Engineer: The target is a bacterial protein with a cupin type-2 domain, and the binder is a nanobody.

Target sequence: MIRKVSLCDTPADHRRGGTINLLLSPRSVGATSGFMGVGRLEPGEYVIEHYHPYSEEFVYVVEGELHVRAESQELTLRADDSLLIPVGVRHRFENRGDVPARVVFHNGPLAPRPDLGHVDVEEPLTEGPPPQVGGPVRETGGVR

Starting nanobody: EVQLVESGGGLVQAGGSLRLSCVASGITVEDSPLAWYRQPPGNERDWVATILLDRTNYADSVKGRFTVSRDNAKNTLYLQMNSLEPEDTATYYCWDPVNDIWGQGTLVTVSS

Predicted starting complex, target first:
């Protein structure tokens, strides 16, 4: 069965910076191969440095510009630009422009458990539970 | 406990080749994400390559010259480095991003 998820019906997460809404995920729609969401960064906002131990991350910029630091590489994405961040690559996003940036991100494959999908390298901006961005795709046998 | 032990570093002339090994214990190399990093003298560590299952990704600076592979029977990850340049001089580390475990590193020196 196909289900629609609207941005306004999802919780916003500010703990790692900006406004992040996880839209399609194991938790929201029973996704098995990845998760997808959107991010919004006001001018000067950033998403703290982090990485995904099991997932590649596909990024598409809908509006504005997004400065990306990925390990030692830095580049700027503008509207309609996209980028692949490989598994394990540490990255940090920042809006160095003067208008809001809006991005779509998709990560896959899923980590075997939700708590294994995201690792912060910087201290979170606010306290709160870690992102739940993994899934039990390869269930009990995947943790060794 | 997870352990990663690198070996195979040494002194090599520019244009030469070298193969690094990372022997793992406490994880299975076949189905674990693993990465190679390097730290040039006086600089921050830098990403070299990542492997998960049959997918590999490389930093632009090494693409086409370095190849990651593994021997599942020996639970070992390899980094084959060809066409070495002086800029490749660094201590090379194997990294388990899931457990955040690093090996001790192995020094590669490329002389001109």
């Amino acid at each position: 069965m196909i289900r629609k998820v609207s941005l306004c019906d999802t919780p916003a997460d500010h703990r790692r910076g900006g406004t992040i809404n996880l839209l399609l995920s194991p938790r929201s729609v029973g996704a098995t191969s990845g998760f997808m969401g959107v991010g919004r960064l006001e001018p000067g906002e950033y998403v703290i440095e982090h990485y995904h131990p099991y997932s590649e991350e596909f990024v598409y910029v809908v509006e504005g510009e997004l400065h990306v630091r990925a390990e030692s590489q830095e580049l700027t994405l503008r509207a309609d630009d996209s980028l692949l961040i490989p598994v394990g690559v540490r990255h940090r996003f920042e809006n160095r422009g003067d208008v809001p940036a809006r991005v779509v991100f998709h990560n896959g494959p899923l980590a075997p458990r939700p708590d294994l999908g995201h690792v912060d390298v910087e201290e979170p901006l606010t306290e709160g539970p870690p992102p739940q961005v993994g899934g039990p795709v390869r269930e009990t046998g995947g943790v060794r | 406990e997870v352990q990663l032990v690198e070996s195979g570093g040494g002194l090599v002339q520019a244009g030469g080749s070298l193969r690094l090994s990372c022997v793992a214990s406490g994880i299975t190399v076949e189905d674990s994400p693993l990465a190679w990093y390097r730290q040039p003298p006086g600089n921050e560590r830098d990403w070299v390559a990542t492997i998960l299952l049959d997918r590999t990704n490389y930093a632009d600076s090494v693409k086409g010259r370095f190849t990651v592979s593994r021997d599942n029977a020996k639970n070992t990850l390899y980094l084959q480095m060809n066409s070495l340049e002086p800029e490749d001089t660094a201590t090379y580390y194997c990294w388990d991003p899931v457990n955040d475990i690093w090996g001790q590193g192995t020094l590669v020196t490329v002389s001109s």

Where does the nanobody sit?

Analyst: Mainly on loops. Its CDRs cover target Tyr51, Pro53, Tyr54 and Val87, while its framework meets the area around target Glu71. Residues are numbered sequentially along each chain, not by an antibody scheme. All structures and binding outcomes here are computed predictions, not measurements.

Engineer: The best binder so far is our reference, and each design edits it. Evaluate asparagine in place of Arg55, leucine in place of Pro97 and proline in place of Asp100: better binder, worse, or equivalent?

Analyst: A better binder, as predicted, and the new reference. In CDR3, Leu97 keeps the backbone hydrogen bond to target Tyr51 and the packing against Tyr51 and Pro53, while position 100 still only grazes Tyr51. In CDR2, position 55 loses target Pro109, and some contacts elsewhere disappear. The contacts don't explain the gain, and no single edit can take credit.

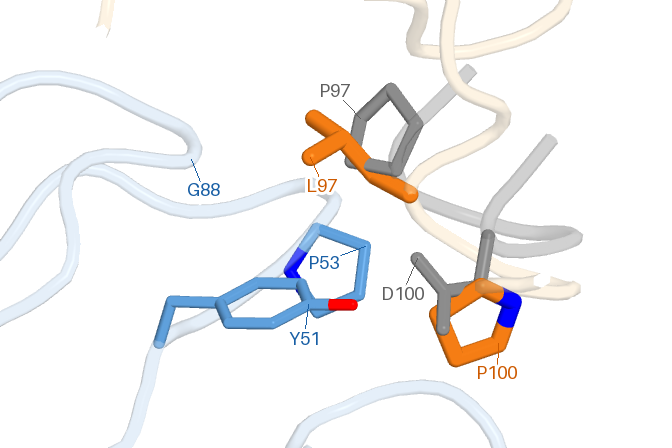
Leucine in place of Pro97 and proline in place of Asp100, with old side chains gray, new ones orange, and target Tyr51, Pro53 and Gly88 blue. Here and below, any dashes link polar atoms that lie close in one sampled model; the discussion ignores those that don't recur across predictions.

Engineer: Is glutamate in place of Asp54 an upgrade or a downgrade?

Analyst: Neither; the prediction is a sideways move. Neither acid makes lasting contact with the target from this CDR2 position, and the reference stands.

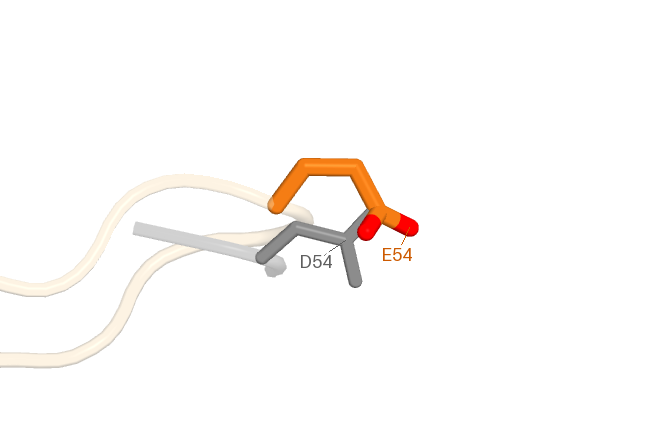
Glutamate in place of Asp54, with no target residue near enough to draw.

Engineer: Is the design with methionine in place of Leu53 predicted to bind more strongly?

Analyst: No, it appears comparable. This CDR2 residue has no settled partner on the target before or after, and leucine stays.

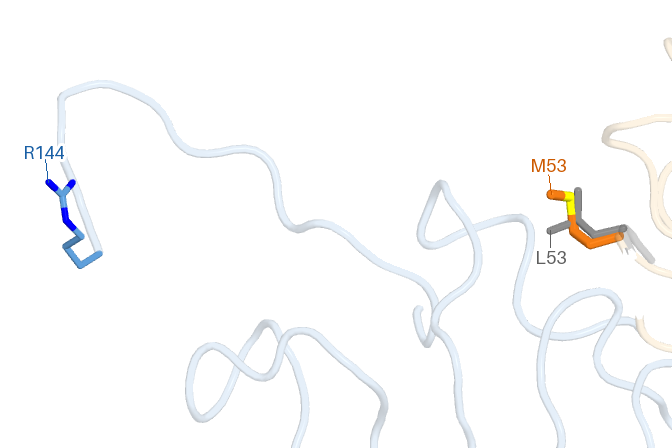
Methionine in place of Leu53, with target Arg144.

Engineer: Rate glutamine in place of Glu30, with isoleucine in place of both Leu53 and Val98: helps, hurts, or neutral?

Analyst: It hurts predicted binding badly, leaving no reliable placement on the target. Of the original residues, only Val98 in CDR3 has a steady contact, against target Tyr54. That spot may be too tight for isoleucine, but the edits aren't separated.

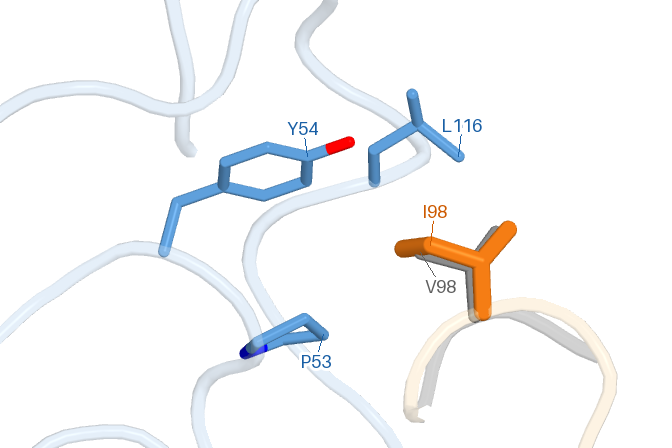
Isoleucine in place of Val98, with target Pro53, Tyr54 and Leu116.

Engineer: Is binding diminished with phenylalanine in place of Leu52?

Analyst: Yes, predicted binding is diminished. Both side chains reach from CDR2 to lie against target Tyr54. The contact survives, so perhaps the larger, flat ring fits it less well than leucine.

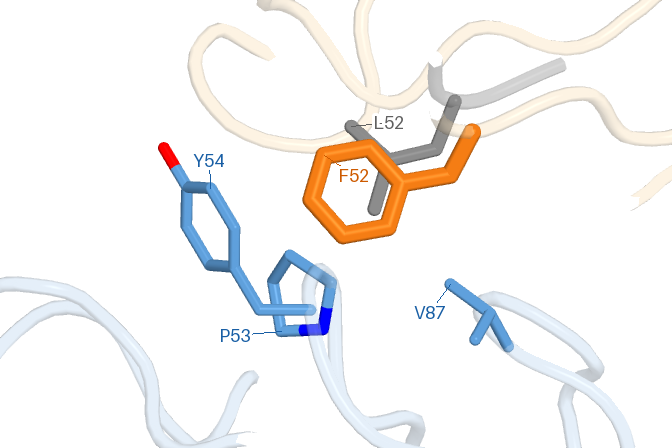
Phenylalanine in place of Leu52, with target Pro53, Tyr54 and Val87.

Engineer: Is binding lost with methionine in place of Leu97?

Analyst: No, it's predicted to be preserved. Flexible, nonpolar methionine keeps leucine's contacts and adds target Gly88, while binder Leu52 picks up target Val87. The added contacts bring no clear benefit, so Leu97 stays.

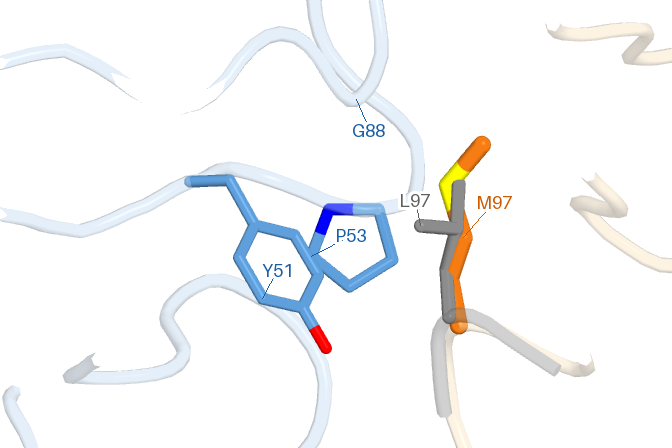
Methionine in place of Leu97, with target Tyr51, Pro53 and Gly88.

Engineer: How does glutamate in place of Leu97 compare: better, worse, or equivalent?

Analyst: A worse binder in the prediction, with an uncertain position on the target. Leucine rests against the rings of target Tyr51 and Pro53, where a carboxylate would probably shed water with little in return.

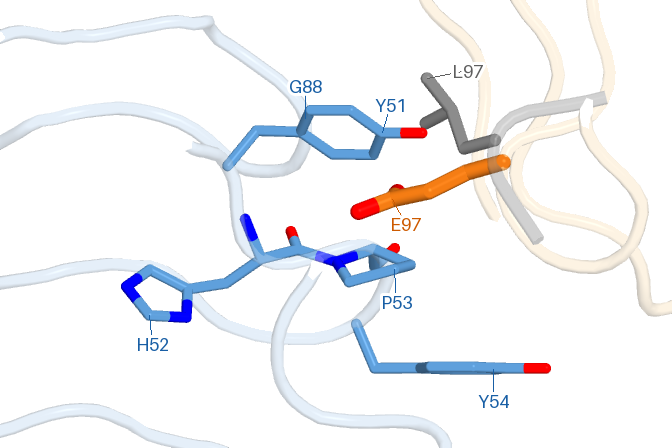
Glutamate in place of Leu97, laid onto the reference pose, with target Tyr51, His52, Pro53, Tyr54 and Gly88.

Engineer: Take leucine in place of Pro33, with arginine in place of both Leu53 and Val98. Upgrade or downgrade?

Analyst: A large predicted downgrade, with no dependable complex. In the reference, CDR1's Pro33 sits against target Pro53 and Tyr54, and binder Val98 meets that same tyrosine. Added bulk or charge could disrupt this cluster, though the blame can't be assigned to one edit.

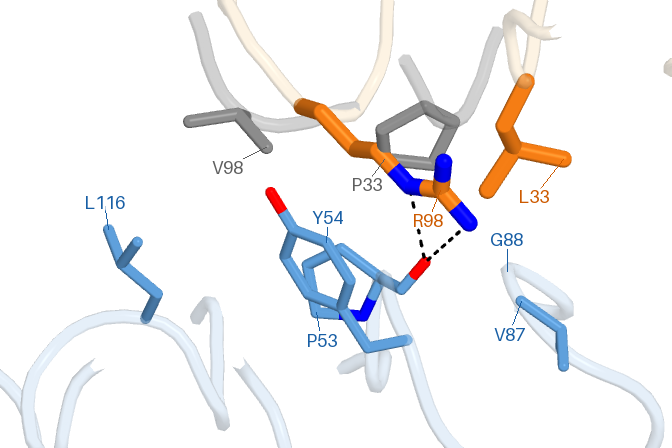
Arginine in place of Val98 and leucine in place of Pro33, with target Pro53, Tyr54, Val87, Gly88 and Leu116.

Engineer: Is tyrosine in place of Glu30 predicted to strengthen binding?

Analyst: No, it appears comparable. At this CDR1 position the ring finds no stable target contact, and neither does the acid. The reference is unchanged.

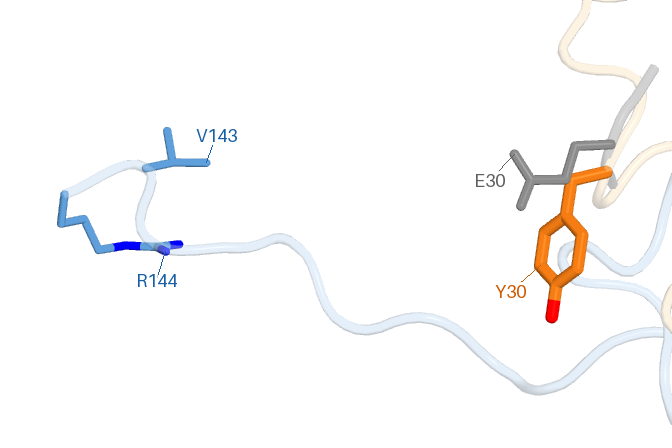
Tyrosine in place of Glu30, with target Val143 and Arg144.

Engineer: Does aspartate in place of Glu30 help, hurt, or make no difference?

Analyst: It is predicted to be neutral. The shorter side chain keeps the charge and still doesn't engage the target steadily, so Glu30 stays.

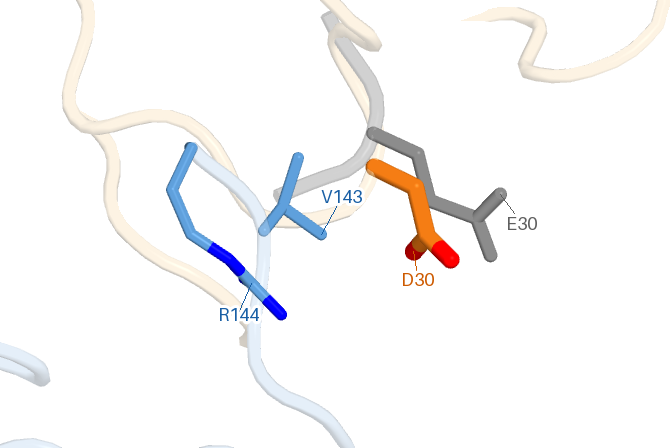
Aspartate in place of Glu30, with target Val143 and Arg144.

Engineer: Does arginine in place of Pro100 diminish binding?

Analyst: No; modelled binding is enhanced, and this becomes the reference. Proline only brushes target Tyr51, whereas arginine lies against target Val119, plausibly using its long hydrocarbon stem. Binder Leu52 also gains target Val87, and binder Asn55 forms a hydrogen bond to target Glu56, so the benefit may extend beyond CDR3.

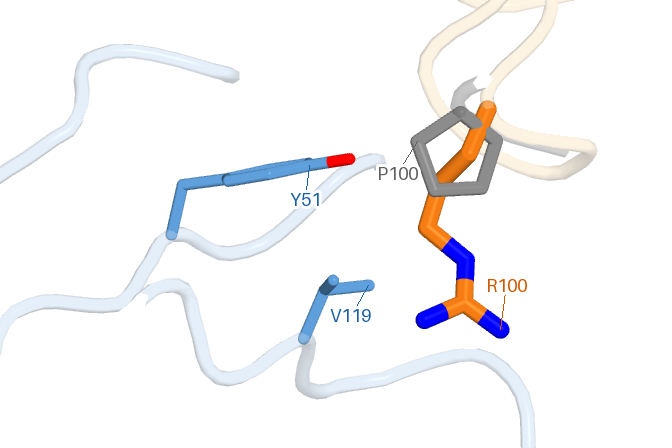
Arginine in place of Pro100, with target Tyr51 and Val119.

Engineer: Is binding lost with methionine in place of Thr50, arginine in place of Asn55 and aspartate in place of Val98?

Analyst: Yes, predicted binding declines sharply, and no trustworthy arrangement emerges. In the reference, these positions meet target Val87, Glu56 and Tyr54 respectively. Crowding at the valine, a lost hydrogen bond to the glutamate, or charge against the tyrosine could each contribute.

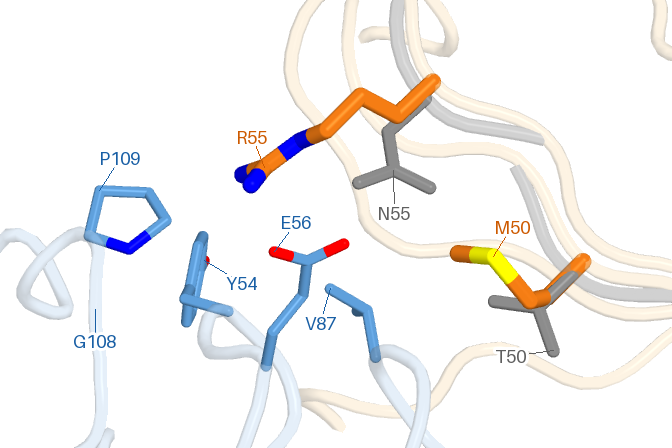
Arginine in place of Asn55 and methionine in place of Thr50, laid onto the reference pose, with target Tyr54, Glu56, Val87, Gly108 and Pro109.

Engineer: Evaluate tryptophan in place of Asn57: better, worse, or equivalent?

Analyst: A far better binder by prediction, and the new reference. Asparagine at this CDR2 position touches only target Pro86. Tryptophan spreads across target Glu56, Pro86 and Val87 and hydrogen-bonds to Glu56. Its broad ring and NH donor seem suited to a nonpolar patch with an acid at its edge.

Elsewhere, binder Asp46 and Thr50 regain hydrogen bonds to target Ser72 and the Val87 backbone respectively, and binder Trp47 again meets target Pro86. Binder Leu52 lets go of target Val87, and binder Asn55 of target Glu56.

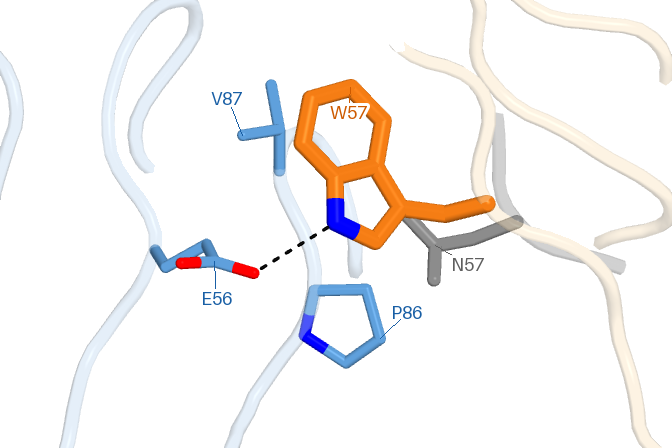
Tryptophan in place of Asn57, with target Glu56, Pro86 and Val87.

Engineer: Is tyrosine in place of Leu97 an upgrade or a downgrade?

Analyst: A predicted downgrade. In this reference, leucine contacts target Tyr51, Pro53 and Gly88, with its backbone hydrogen-bonded to Tyr51. Tyrosine keeps all of that, so the contacts alone don't account for the decline.

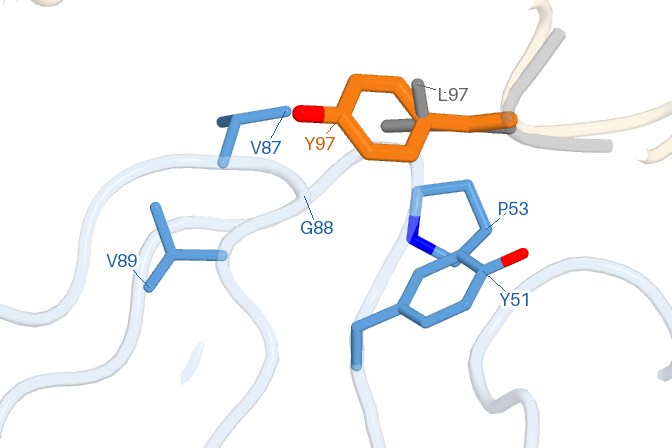
Tyrosine in place of Leu97, with target Tyr51, Pro53, Val87, Gly88 and Val89.

Engineer: Is stronger binding expected with arginine in place of Pro33?

Analyst: No, it is expected to be far weaker, and the nanobody can't be placed with confidence. Compact proline nestles against target Pro53 and Tyr54. A long, charged residue probably fits poorly there, and it also removes proline's restraint on CDR1.

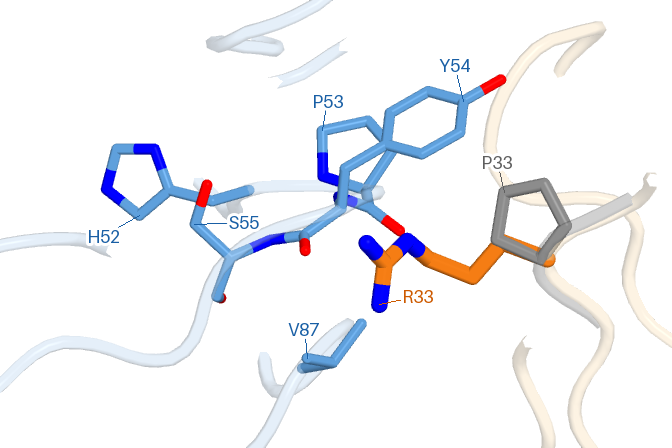
Arginine in place of Pro33, laid onto the reference pose, with target His52, Pro53, Tyr54, Ser55 and Val87.

Engineer: Rate isoleucine in place of Arg100: helps, hurts, or neutral?

Analyst: It hurts computed binding. Isoleucine still meets target Val119, so that contact alone seems not to explain arginine's advantage. Reach, or positive charge near target Asp120, might matter, although no salt bridge is modelled.

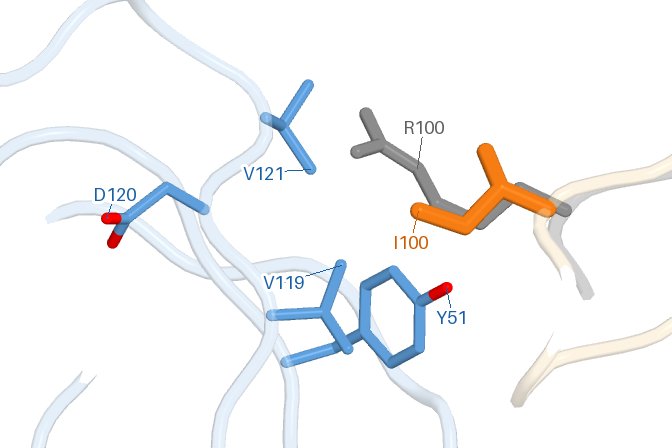
Isoleucine in place of Arg100, with target Tyr51, Val119, Asp120 and Val121.

Engineer: Is binding diminished with tyrosine in place of Leu52?

Analyst: Yes, greatly diminished in the prediction, with no convincing bound position. Together with the phenylalanine result, this suggests that the space beside target Tyr54 suits leucine better than an aromatic ring. The hydroxyl may worsen the fit.

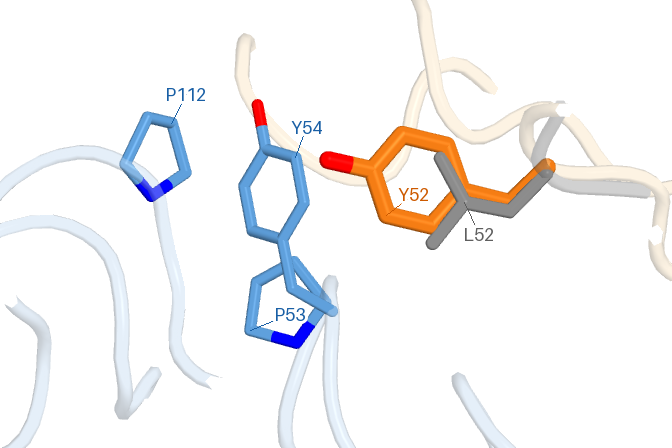
Tyrosine in place of Leu52, laid onto the reference pose, with target Pro53, Tyr54 and Pro112.

Engineer: Is binding lost with tryptophan in place of Leu97?

Analyst: Yes, predicted binding falls steeply, and the geometry of the complex becomes uncertain. The space leucine fills among target Tyr51, Pro53 and Gly88 probably can't accommodate so large and rigid a side chain.

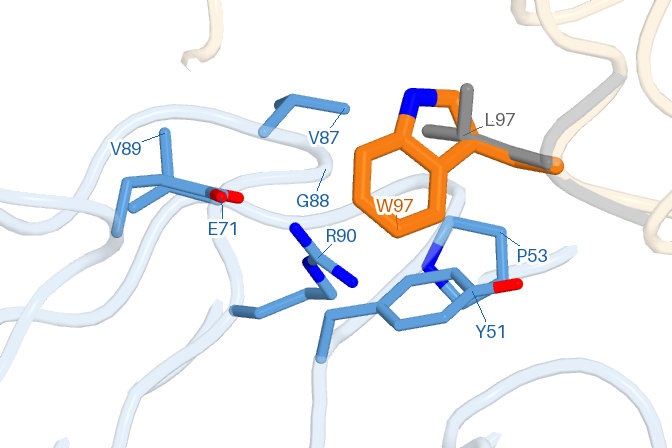
Tryptophan in place of Leu97, laid onto the reference pose, with target residues including Tyr51, Pro53 and Gly88.

Engineer: Which design is best overall?

Analyst: The one carrying Asn55, Trp57, Leu97 and Arg100. It is predicted to bind far better than the start, with a confidently modelled interface.

Final sequence: EVQLVESGGGLVQAGGSLRLSCVASGITVEDSPLAWYRQPPGNERDWVATILLDNTWYADSVKGRFTVSRDNAKNTLYLQMNSLEPEDTATYYCWDLVNRIWGQGTLVTVSS

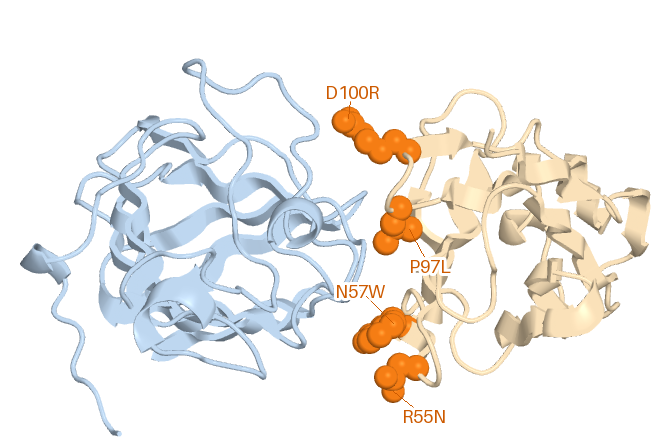
The whole final complex, with the target pale blue, the binder pale orange and side chains that differ from the start as orange spheres.

Engineer: What does this target want from a binder?

Analyst: The predictions favor tryptophan at binder position 57, covering target Pro86 and Val87 and hydrogen-bonding to Glu56. Beside target Val119, they favor arginine at binder position 100 over proline or isoleucine.

Around target Tyr51, Pro53 and Tyr54, they favor modestly sized nonpolar binder residues: Pro33, Leu52, Val98, and leucine or methionine at 97. The case for Val98 is less certain because it changes only alongside other edits. Binder Tyr37, Asp46, Trp47 and Thr50 complete the interface around target Glu71, Ser72, Pro86 and Val87, though no design isolates their roles.

Single edits at binder positions 30, 53 and 54 make little predicted difference. The choices to avoid, by these predictions, are aromatic rings at binder positions 52 and 97, glutamate at 97 and arginine at 33.